Designing a minibinder for GDP-mannose pyrophosphatase

The target is GDP-mannose pyrophosphatase from an unclassified Planctomycetota organism, possibly a single domain of it.

Target sequence: MKVIIKDLKREYDGFFKVDKAVLQHEKFDGSMSREIDRLNLDRGNTVAVILYNKTNNSVVLVKQFRYPAYVDDGPGWLIECVAGIKDNGEVSVARKEVMEETSYKIDKLKYLTRFYPSPGGCSERISIYLAYVEAEVKTKKEKYFGTGNEDIQVIEITLARAFEMIKSGEICDGKTIIGLFHLRDELEKR

Starting binder sequence: MTKEELRALSPKQKKAFAKYLYQRLDDIYEIVYRGRRYGTLSEEEIDALDEIAHELFKIIDVLEE

Co-folded model of the target and the binder:
């Protein structure tokens, strides 16, 4: 199906970027739409990693403050898988973010999924990978200190507990929920 | 290349080669993504690509020791 971009303009250029397109697209009846305006929030793309400890049947997650999750009496602090913004590539970002946030070194990845978290307004795609971690490789524990304004707590919980927390809403981050269900599917293949 | 040959590279050569290998890993995972999306790869073929990616990780680990 055809799309014609008539104009593209950056309307806001800060940490987040907002673009406005003037476009026409083919409709399902084969006709072309009128010229329409569409906004895109361009915040780049995310790489996320589900860290699975096979020895303990557990996942390593992080807890941190998210201002958008605080808005309108939201919980603010979310439990999430490790993630970072893709800037040069996915694998190098995945290794960097896992090391910086949890002190785990990952030495292989398995691709799980890629999706649009909010395509109604945002072009972001999230890629989720699986990495295995082992107890004897882990050297730093418990409390991850913040550097500067960062404040990240490392949490290791059993897979069963993680699914209880999804059910209760204690885990309510979308990429983490999707990643945990994909992990369960991967483990059932074995 | 052997692990000894990798370790003998200069720091600049190690960094350049690691960067090249990270790019190849990104390419492999893009192939996996497209293979699933368009139904052009079986799960066995995807598992084989994951094993190749694991071999590249091993080389990067030596370069970044």
């Amino acid at each position: 199906m055809k799309v014609i971009i008539k104009d593209l303009k950056r309307e806001y250029d800060g940490f987040f970027k907002v673009d406005k397109a003037v476009l026409q697209h083919e409709k399902f009846d084969g006709s072309m739409s009128r010229e329409i305006d569409r906004l895109n929030l361009d915040r780049g793309n995310t790489v996320a990693v589900i860290l699975y400890n096979k020895t303990n049947n557990s996942v390593v997650l992080v807890k941190q403050f998210r201002y958008p999750a605080y808005v309108d009496d939201g919980p603010g602090w979310l439990i999430e898988c490790v993630a970072g913004i893709k800037d040069n590539g996915e694998v190098s970002v995945a290794r960097k973010e896992v090391m910086e946030e949890t002190s785990y070194k990952i030495d292989k990845l398995k691709y799980l999924t890629r999706f649009y978290p909010s395509p109604g307004g945002c072009s972001e795609r999230i890629s989720i990978y699986l990495a295995y971690v082992e107890a004897e490789v882990k050297t730093k524990k418990e409390k991850y200190f913040g550097t500067g304004n960062e404040d990240i707590q490392v949490i290791e919980i059993t897979l069963a507990r993680a699914f209880e927390m999804i059910k209760s809403g204690e885990i309510c981050d979308g990429k983490t929920i999707i990643g945990l269900f994909h992990l369960r599917d991967e483990l059932e293949k074995r | 290349m052997t692990k000894e040959e990798l370790r003998a590279l200069s720091p600049k050569q190690k960094k350049a080669f690691a960067k090249y290998l990270y790019q190849r890993l990104d390419d492999i995972y893009e192939i996996v993504y497209r293979g699933r999306r368009y139904g052009t790869l079986s799960e066995e073929e995807i598992d084989a690509l994951d094993e190749i990616a694991h071999e590249l990780f091993k080389i990067i680990d030596v370069l970044e020791e």

All structures and binding outcomes here are computed predictions, and none comes from an experiment.

1. What does D50E do to the starting binder? It is predicted to strengthen binding. Asp50, in the binder's third helix, forms a salt bridge with the target's Lys110. Glu50 keeps that bridge, packs against the lysine and hydrogen-bonds to the backbone of the target's Tyr111, so the extra reach of glutamate probably helps. This candidate becomes the template, the design on which further mutations are made.

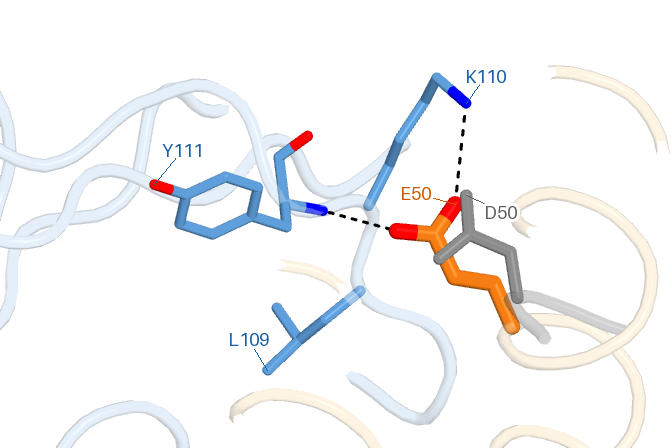
D50E beside the target's Leu109, Lys110 and Tyr111, with the old side chain gray, the new one orange and target residues blue. Throughout, dashed lines are the polar contacts of just the one model drawn; the description keeps to bonds found in a majority of the models.

2. How does Y29V + E43D + D47Q + E51K compare? It is a far poorer predicted binder, with no reliable placement on the target. In the template, Tyr29 of the second helix lies against the target's Val91, Leu109 and Tyr129, while Glu43, Asp47 and Glu51 pair with target lysines. Shrinking the ring, removing one charge and reversing another could each contribute. The template stays.

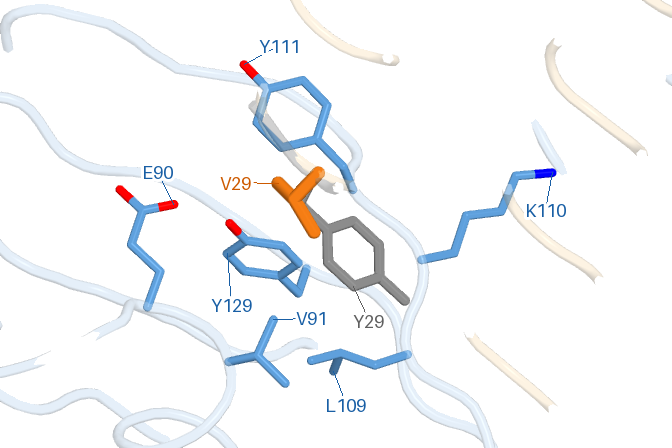
Y29V near the target's Val91, Leu109, Tyr111 and Tyr129.

3. What follows from D26N + Y29A + V32I + E50F? The predicted effect is strongly negative, and the binder's position becomes uncertain. The template's Asp26 hydrogen-bonds to the backbone of the target's Glu90 and Val91, and its Val32 rests on the target's Tyr111. Asparagine may accept those bonds less well, alanine cannot fill the space of Tyr29, and phenylalanine cannot form the salt bridge of Glu50. None is tested alone, and none is kept.

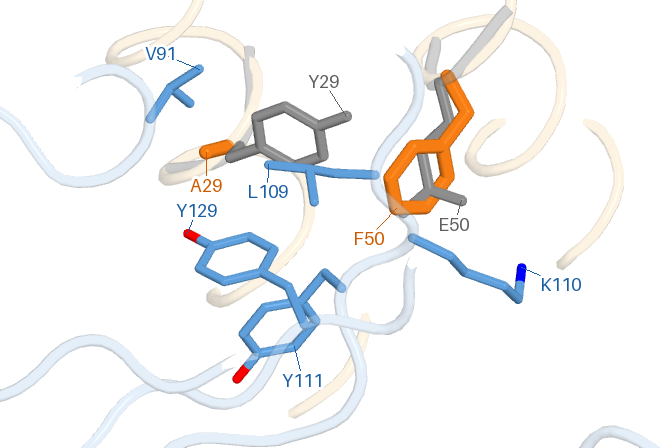
Y29A + E50F overlaid on the template's pose, with the target's Val91, Leu109, Lys110 and Tyr129.

4. What about R36I + E51D + H54L + F57I? This set is predicted to stabilize the complex. The binder's Arg36 sits close to the target's positive Lys110 and Lys189, whereas Ile36 packs on the target's Tyr111. Asp51 preserves the bridge to the target's Lys108, and Leu54 lies against Asp107 and Lys108, though without histidine's backbone hydrogen bond. Ile57 retains only Asp107 from the broad patch that Phe57 covers. Relief of charge repulsion may outweigh these losses, but the credit cannot be divided. All four mutations enter the template.

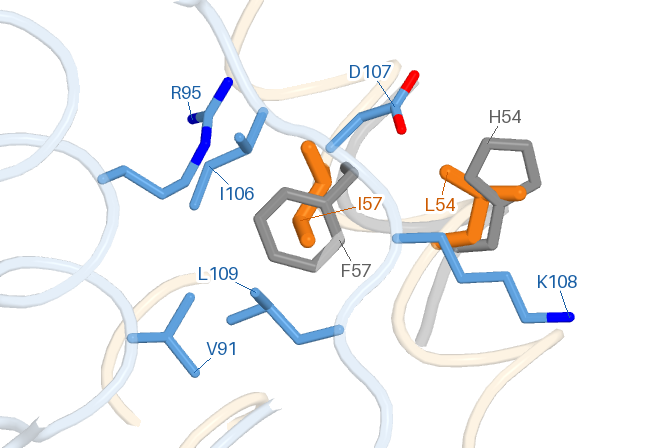
F57I + H54L with the target's Val91, Arg95, Asp107, Lys108 and Leu109.

5. How does Y22R fare? It is predicted to weaken binding. Tyr22, in the binder's second helix, packs against the target's Val91 and Ser92 and hydrogen-bonds to its Arg95. Arg22 offers only a hydrogen bond to Ser92. The ring's packing and its link to Arg95 appear to be worth more, so the template keeps tyrosine.

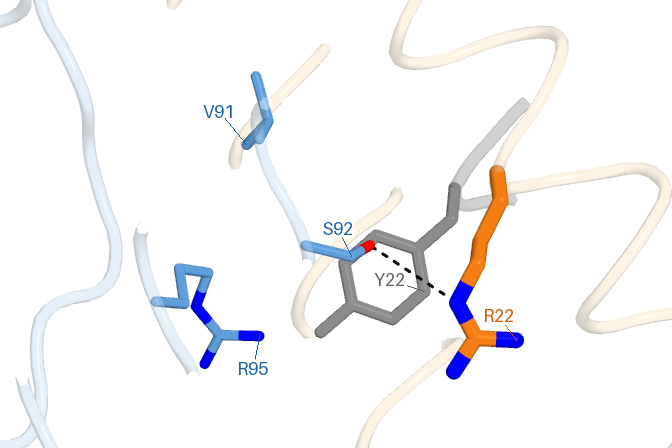
Y22R next to the target's Val91, Ser92 and Arg95.

6. What is the effect of Y29R + L54D? The pair is predicted to diminish binding sharply, leaving no dependable model of the complex. Arginine brings a charge to the largely nonpolar site of the binder's Tyr29. Aspartate replaces the packing of Leu54 with an acid near the target's own Asp107. Either mismatch could be responsible, and both mutations are dropped.

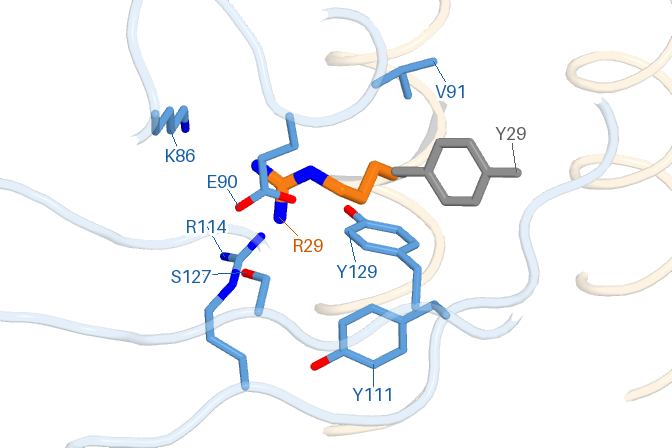
Y29R overlaid on the template's pose, among the target's Glu90, Val91, Tyr111 and Tyr129.

7. Where does L25I + D51Y + L54K + I57Y lead? It gives a much poorer predicted binder that finds no clear pose. The template's Leu25 touches the target's Val91, while Asp51, Leu54 and Ile57 line the target loop bearing Asp107 and Lys108. Removing an acid and adding a lysine near Lys108 plausibly hurts. Bulk at 57 is a less obvious cause, since the starting binder accommodates phenylalanine there. The template is unchanged.

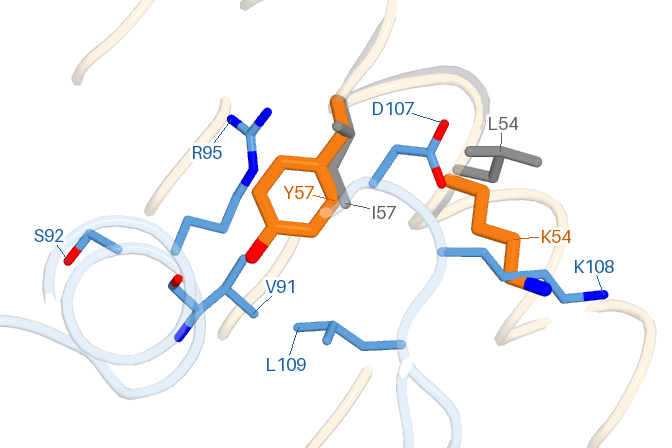
I57Y + L54K overlaid on the template's pose, with the target's Val91, Arg95, Asp107 and Lys108.

8. How does the complex respond to Y22E + E50M + I57A? The mutations are predicted to destabilize it greatly, and the docking is unresolved. The binder gives up the Tyr22 ring beside the target's Val91, the Glu50 charge facing Lys110, and most of the side chain that meets Asp107. Methionine has length but cannot make a salt bridge. The losses may add up, and the candidate is set aside.

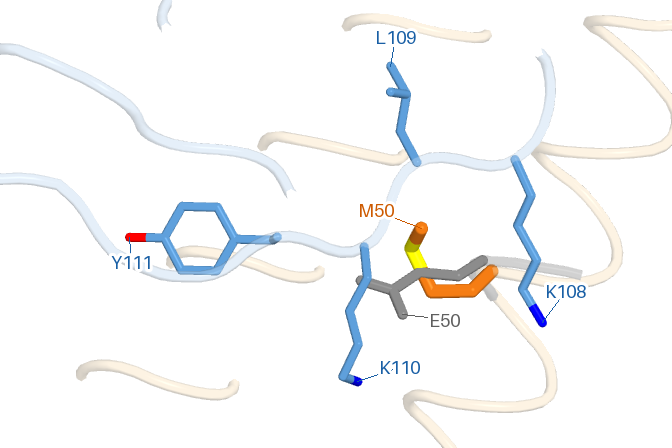
E50M overlaid on the template's pose, beside the target's Leu109, Lys110 and Tyr111.

9. What happens with D26A + I36L + E50D + I57A? Predicted binding weakens severely, with no trustworthy arrangement of the chains. Ala26 cannot reproduce the side-chain hydrogen bonds that aspartate offers the target's backbone, and Asp50 undoes the gain of the first candidate. Leu36 reshapes the contact with the target's Tyr111, while Ala57 shortens the reach toward its Asp107. The individual costs are unknown, and the template stands.

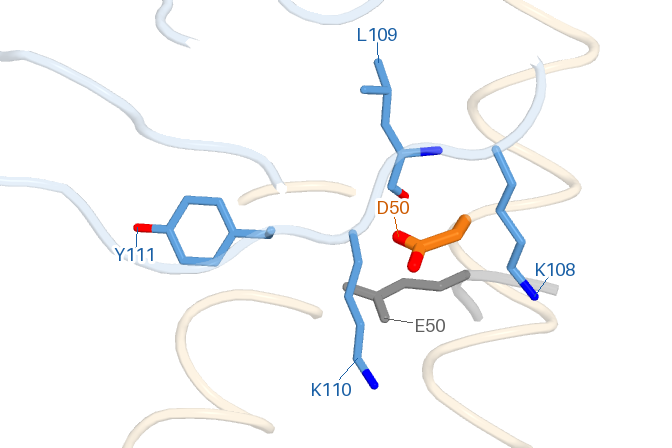
E50D near the target's Lys108, Lys110 and Tyr111.

10. What does Y22L + Y33F + I36F + D51K bring? Its predicted effect is very negative, and no convincing complex emerges. Leu22 lacks the hydroxyl that links Tyr22 to the target's Arg95, and Lys51 puts a positive charge where an acid pairs with the target's Lys108. These seem likelier causes than the phenylalanines at 33 and 36, both positions that face the target's Tyr111, but nothing separates them. No mutation is carried forward.

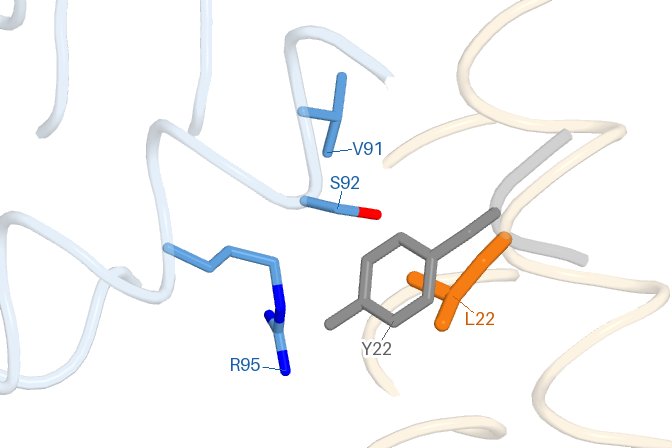
Y22L with the target's Val91, Ser92 and Arg95.

11. How does L25V + E50K + L54F perform? It is predicted to diminish binding greatly, and its placement is uncertain. Lys50 would confront the target's Lys110 with a like charge in place of a salt bridge, which is a plausible cause. Val25 and Phe54 also alter side chains that pack on the target's Val91 and Lys108, respectively. The template remains as it is.

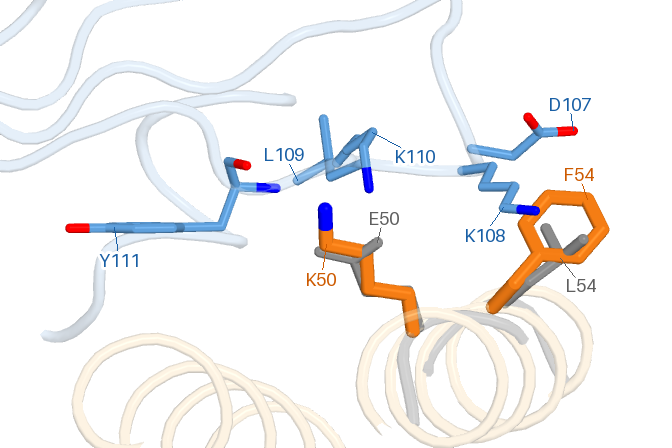
E50K + L54F overlaid on the template's pose, with the target's Asp107, Lys108 and Lys110.

12. What comes of L25Q + E43R? The candidate is a poorer predicted binder. Gln25 still packs on the target's Val91, but Arg43 only grazes Lys189 and Arg190, where Glu43 has a salt bridge to Lys189. The binder's Tyr22 also loses its hold on Val91 and Arg95, and Asp26 loses its hydrogen bond to the Val91 backbone. New contacts, including a bridge from Asp26 to the target's Lys86, apparently do not compensate. Neither mutation is kept.

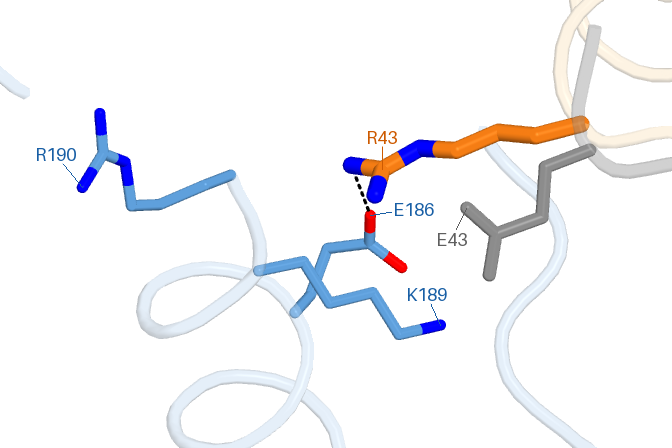
E43R near the target's Glu186, Lys189 and Arg190.

13. What is the result of L25A + Y33R + E43D? The combination is predicted to boost binding. Ala25 still touches the target's Val91, and Asp43 maintains the bridge to its Lys189. Arg33 packs on the target's Tyr111 and Arg114 as tyrosine does, despite sharing the charge of Arg114. The binder's Ile57 now also reaches Val91 and Arg95, suggesting a closer fit, though no single mutation can be credited. This becomes the template.

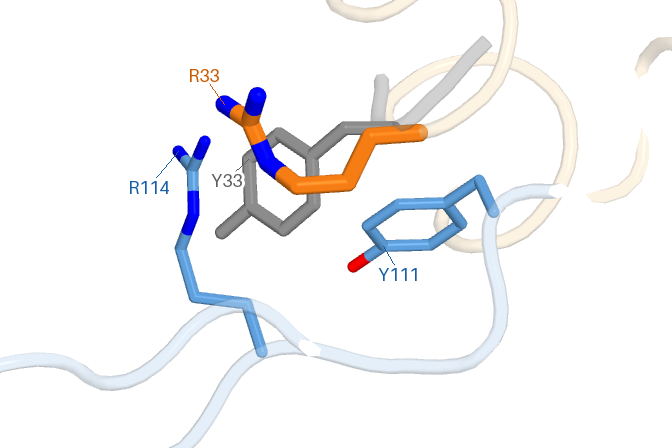
Y33R against the target's Tyr111 and Arg114.

14. How does I46R affect the complex? It is predicted to destabilize it. Ile46, in the binder's third helix, only brushes the target's Lys110. Arg46 gains a salt bridge to the target's Glu186 and a hydrogen bond to the Tyr111 backbone, but sits close to Lys110 and Lys189. Repulsion from these lysines probably outweighs the new bonds. The template retains isoleucine.

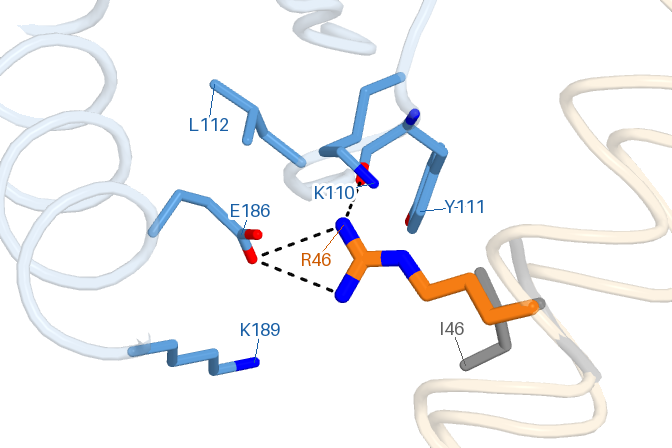
I46R among the target's Lys110, Tyr111, Glu186 and Lys189.

15. What does D47E + I52Q do? The predicted effect is positive. The binder's Asp47 bridges to the target's Lys110, whereas Glu47 makes only glancing contact with Lys108 and Arg190. Neither isoleucine nor glutamine at 52 touches the target consistently, and the binder's Glu50 loses its backbone hydrogen bond to Tyr111. The contacts do not explain the gain. Both mutations join the template.

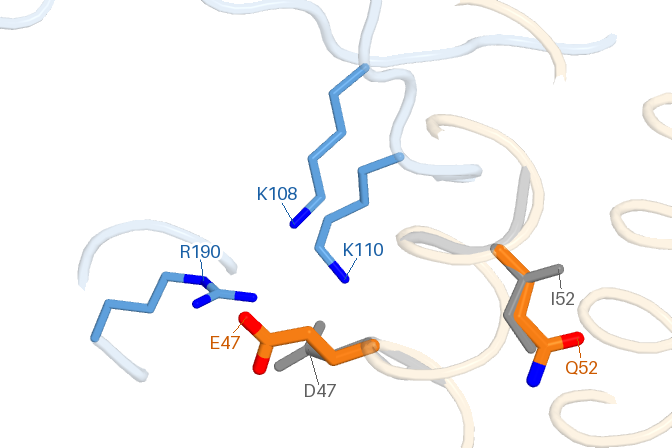
D47E + I52Q with the target's Lys108, Lys110 and Arg190.

16. How does E47M + E50A turn out? It is predicted to weaken binding markedly, and the model cannot settle on a pose. Both acids leave a stretch of the binder that faces the target's Lys108, Lys110 and Arg190. Because Glu47 has so little contact, losing the packing and salt bridge of Glu50 is the likelier cause. The template keeps both glutamates.

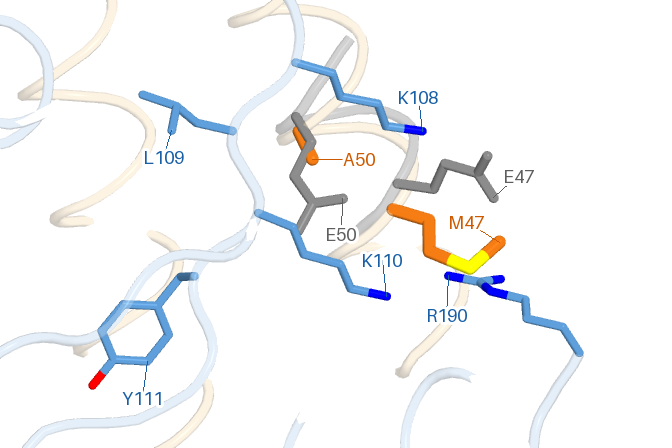
E50A + E47M near the target's Lys108, Lys110 and Arg190.

17. What changes with E30Y + I36W + D61W? The candidate is a far poorer predicted binder. The template's Glu30 bridges to the target's Arg114 and its Ile36 packs on Tyr111, but neither Tyr30 nor Trp36 makes a lasting contact. Trp61 leans on the target's Lys105 in place of the salt bridges from Asp61 to Arg95 and Lys105. The binder's Glu64 picks up Arg95 and Glu50 regains its backbone bond, yet large rings seem a poor trade for the lost charge pairs. The mutations are discarded.

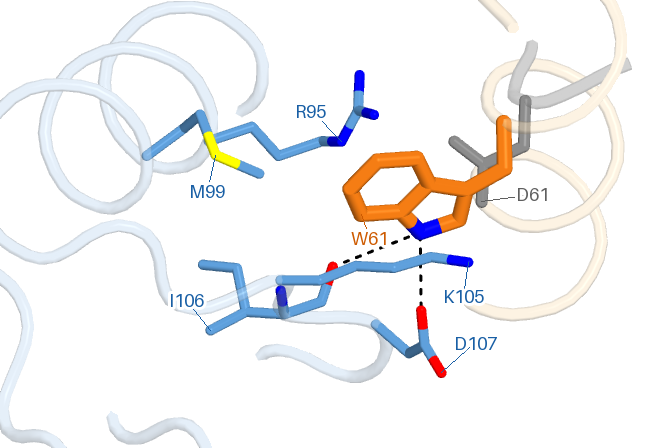
D61W beside the target's Arg95, Lys105 and Asp107.

The best design overall is candidate 15, which carries L25A + Y33R + R36I + E43D + D47E + D50E + E51D + I52Q + H54L + F57I. It is a far better predicted binder than the starting design, and its interface is modelled with confidence.

Final binder sequence: MTKEELRALSPKQKKAFAKYLYQRADDIYEIVRRGIRYGTLSDEEIEALEDQALELIKIIDVLEE

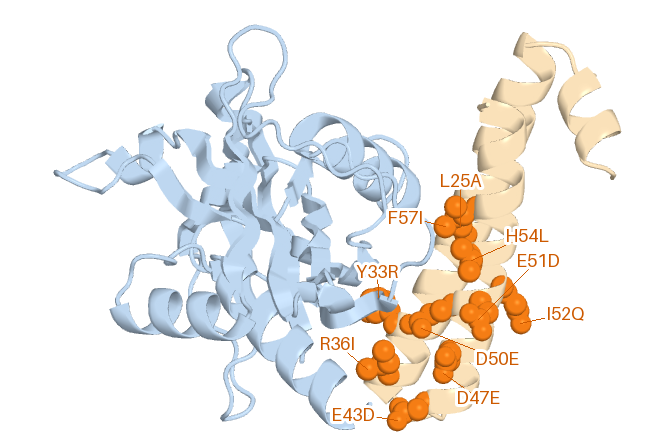
The whole final complex, with the target pale blue, the binder pale orange and side chains that differ from the start as orange spheres.

Against this target, the predictions favor nonpolar packing flanked by acids. On the binder's second helix, Tyr22 suits the target's Val91, Ser92 and Arg95, Asp26 meets the backbone of Glu90 and Val91, and Tyr29 covers Val91, Leu109 and Tyr129. Every candidate that replaces one of these three is a poorer predicted binder, although only position 22 is tested alone. Alanine suffices at 25, while Val32, Arg33 and Ile36 pack on the target's Tyr111.

The favored acids are Glu30 facing the target's Arg114, Glu50 facing Lys110, aspartate or glutamate at 51 facing Lys108, and Asp61 facing Arg95 and Lys105. Medium-sized aliphatic residues at 54 and 57 fit along the target's Asp107. The predictions argue against stripping away these acids, trading them for large rings, or placing positive charges near the target's lysines at binder positions 43, 46, 50 and 51. Arg33 shows that a like charge can be tolerated, perhaps because that side chain also packs against the target.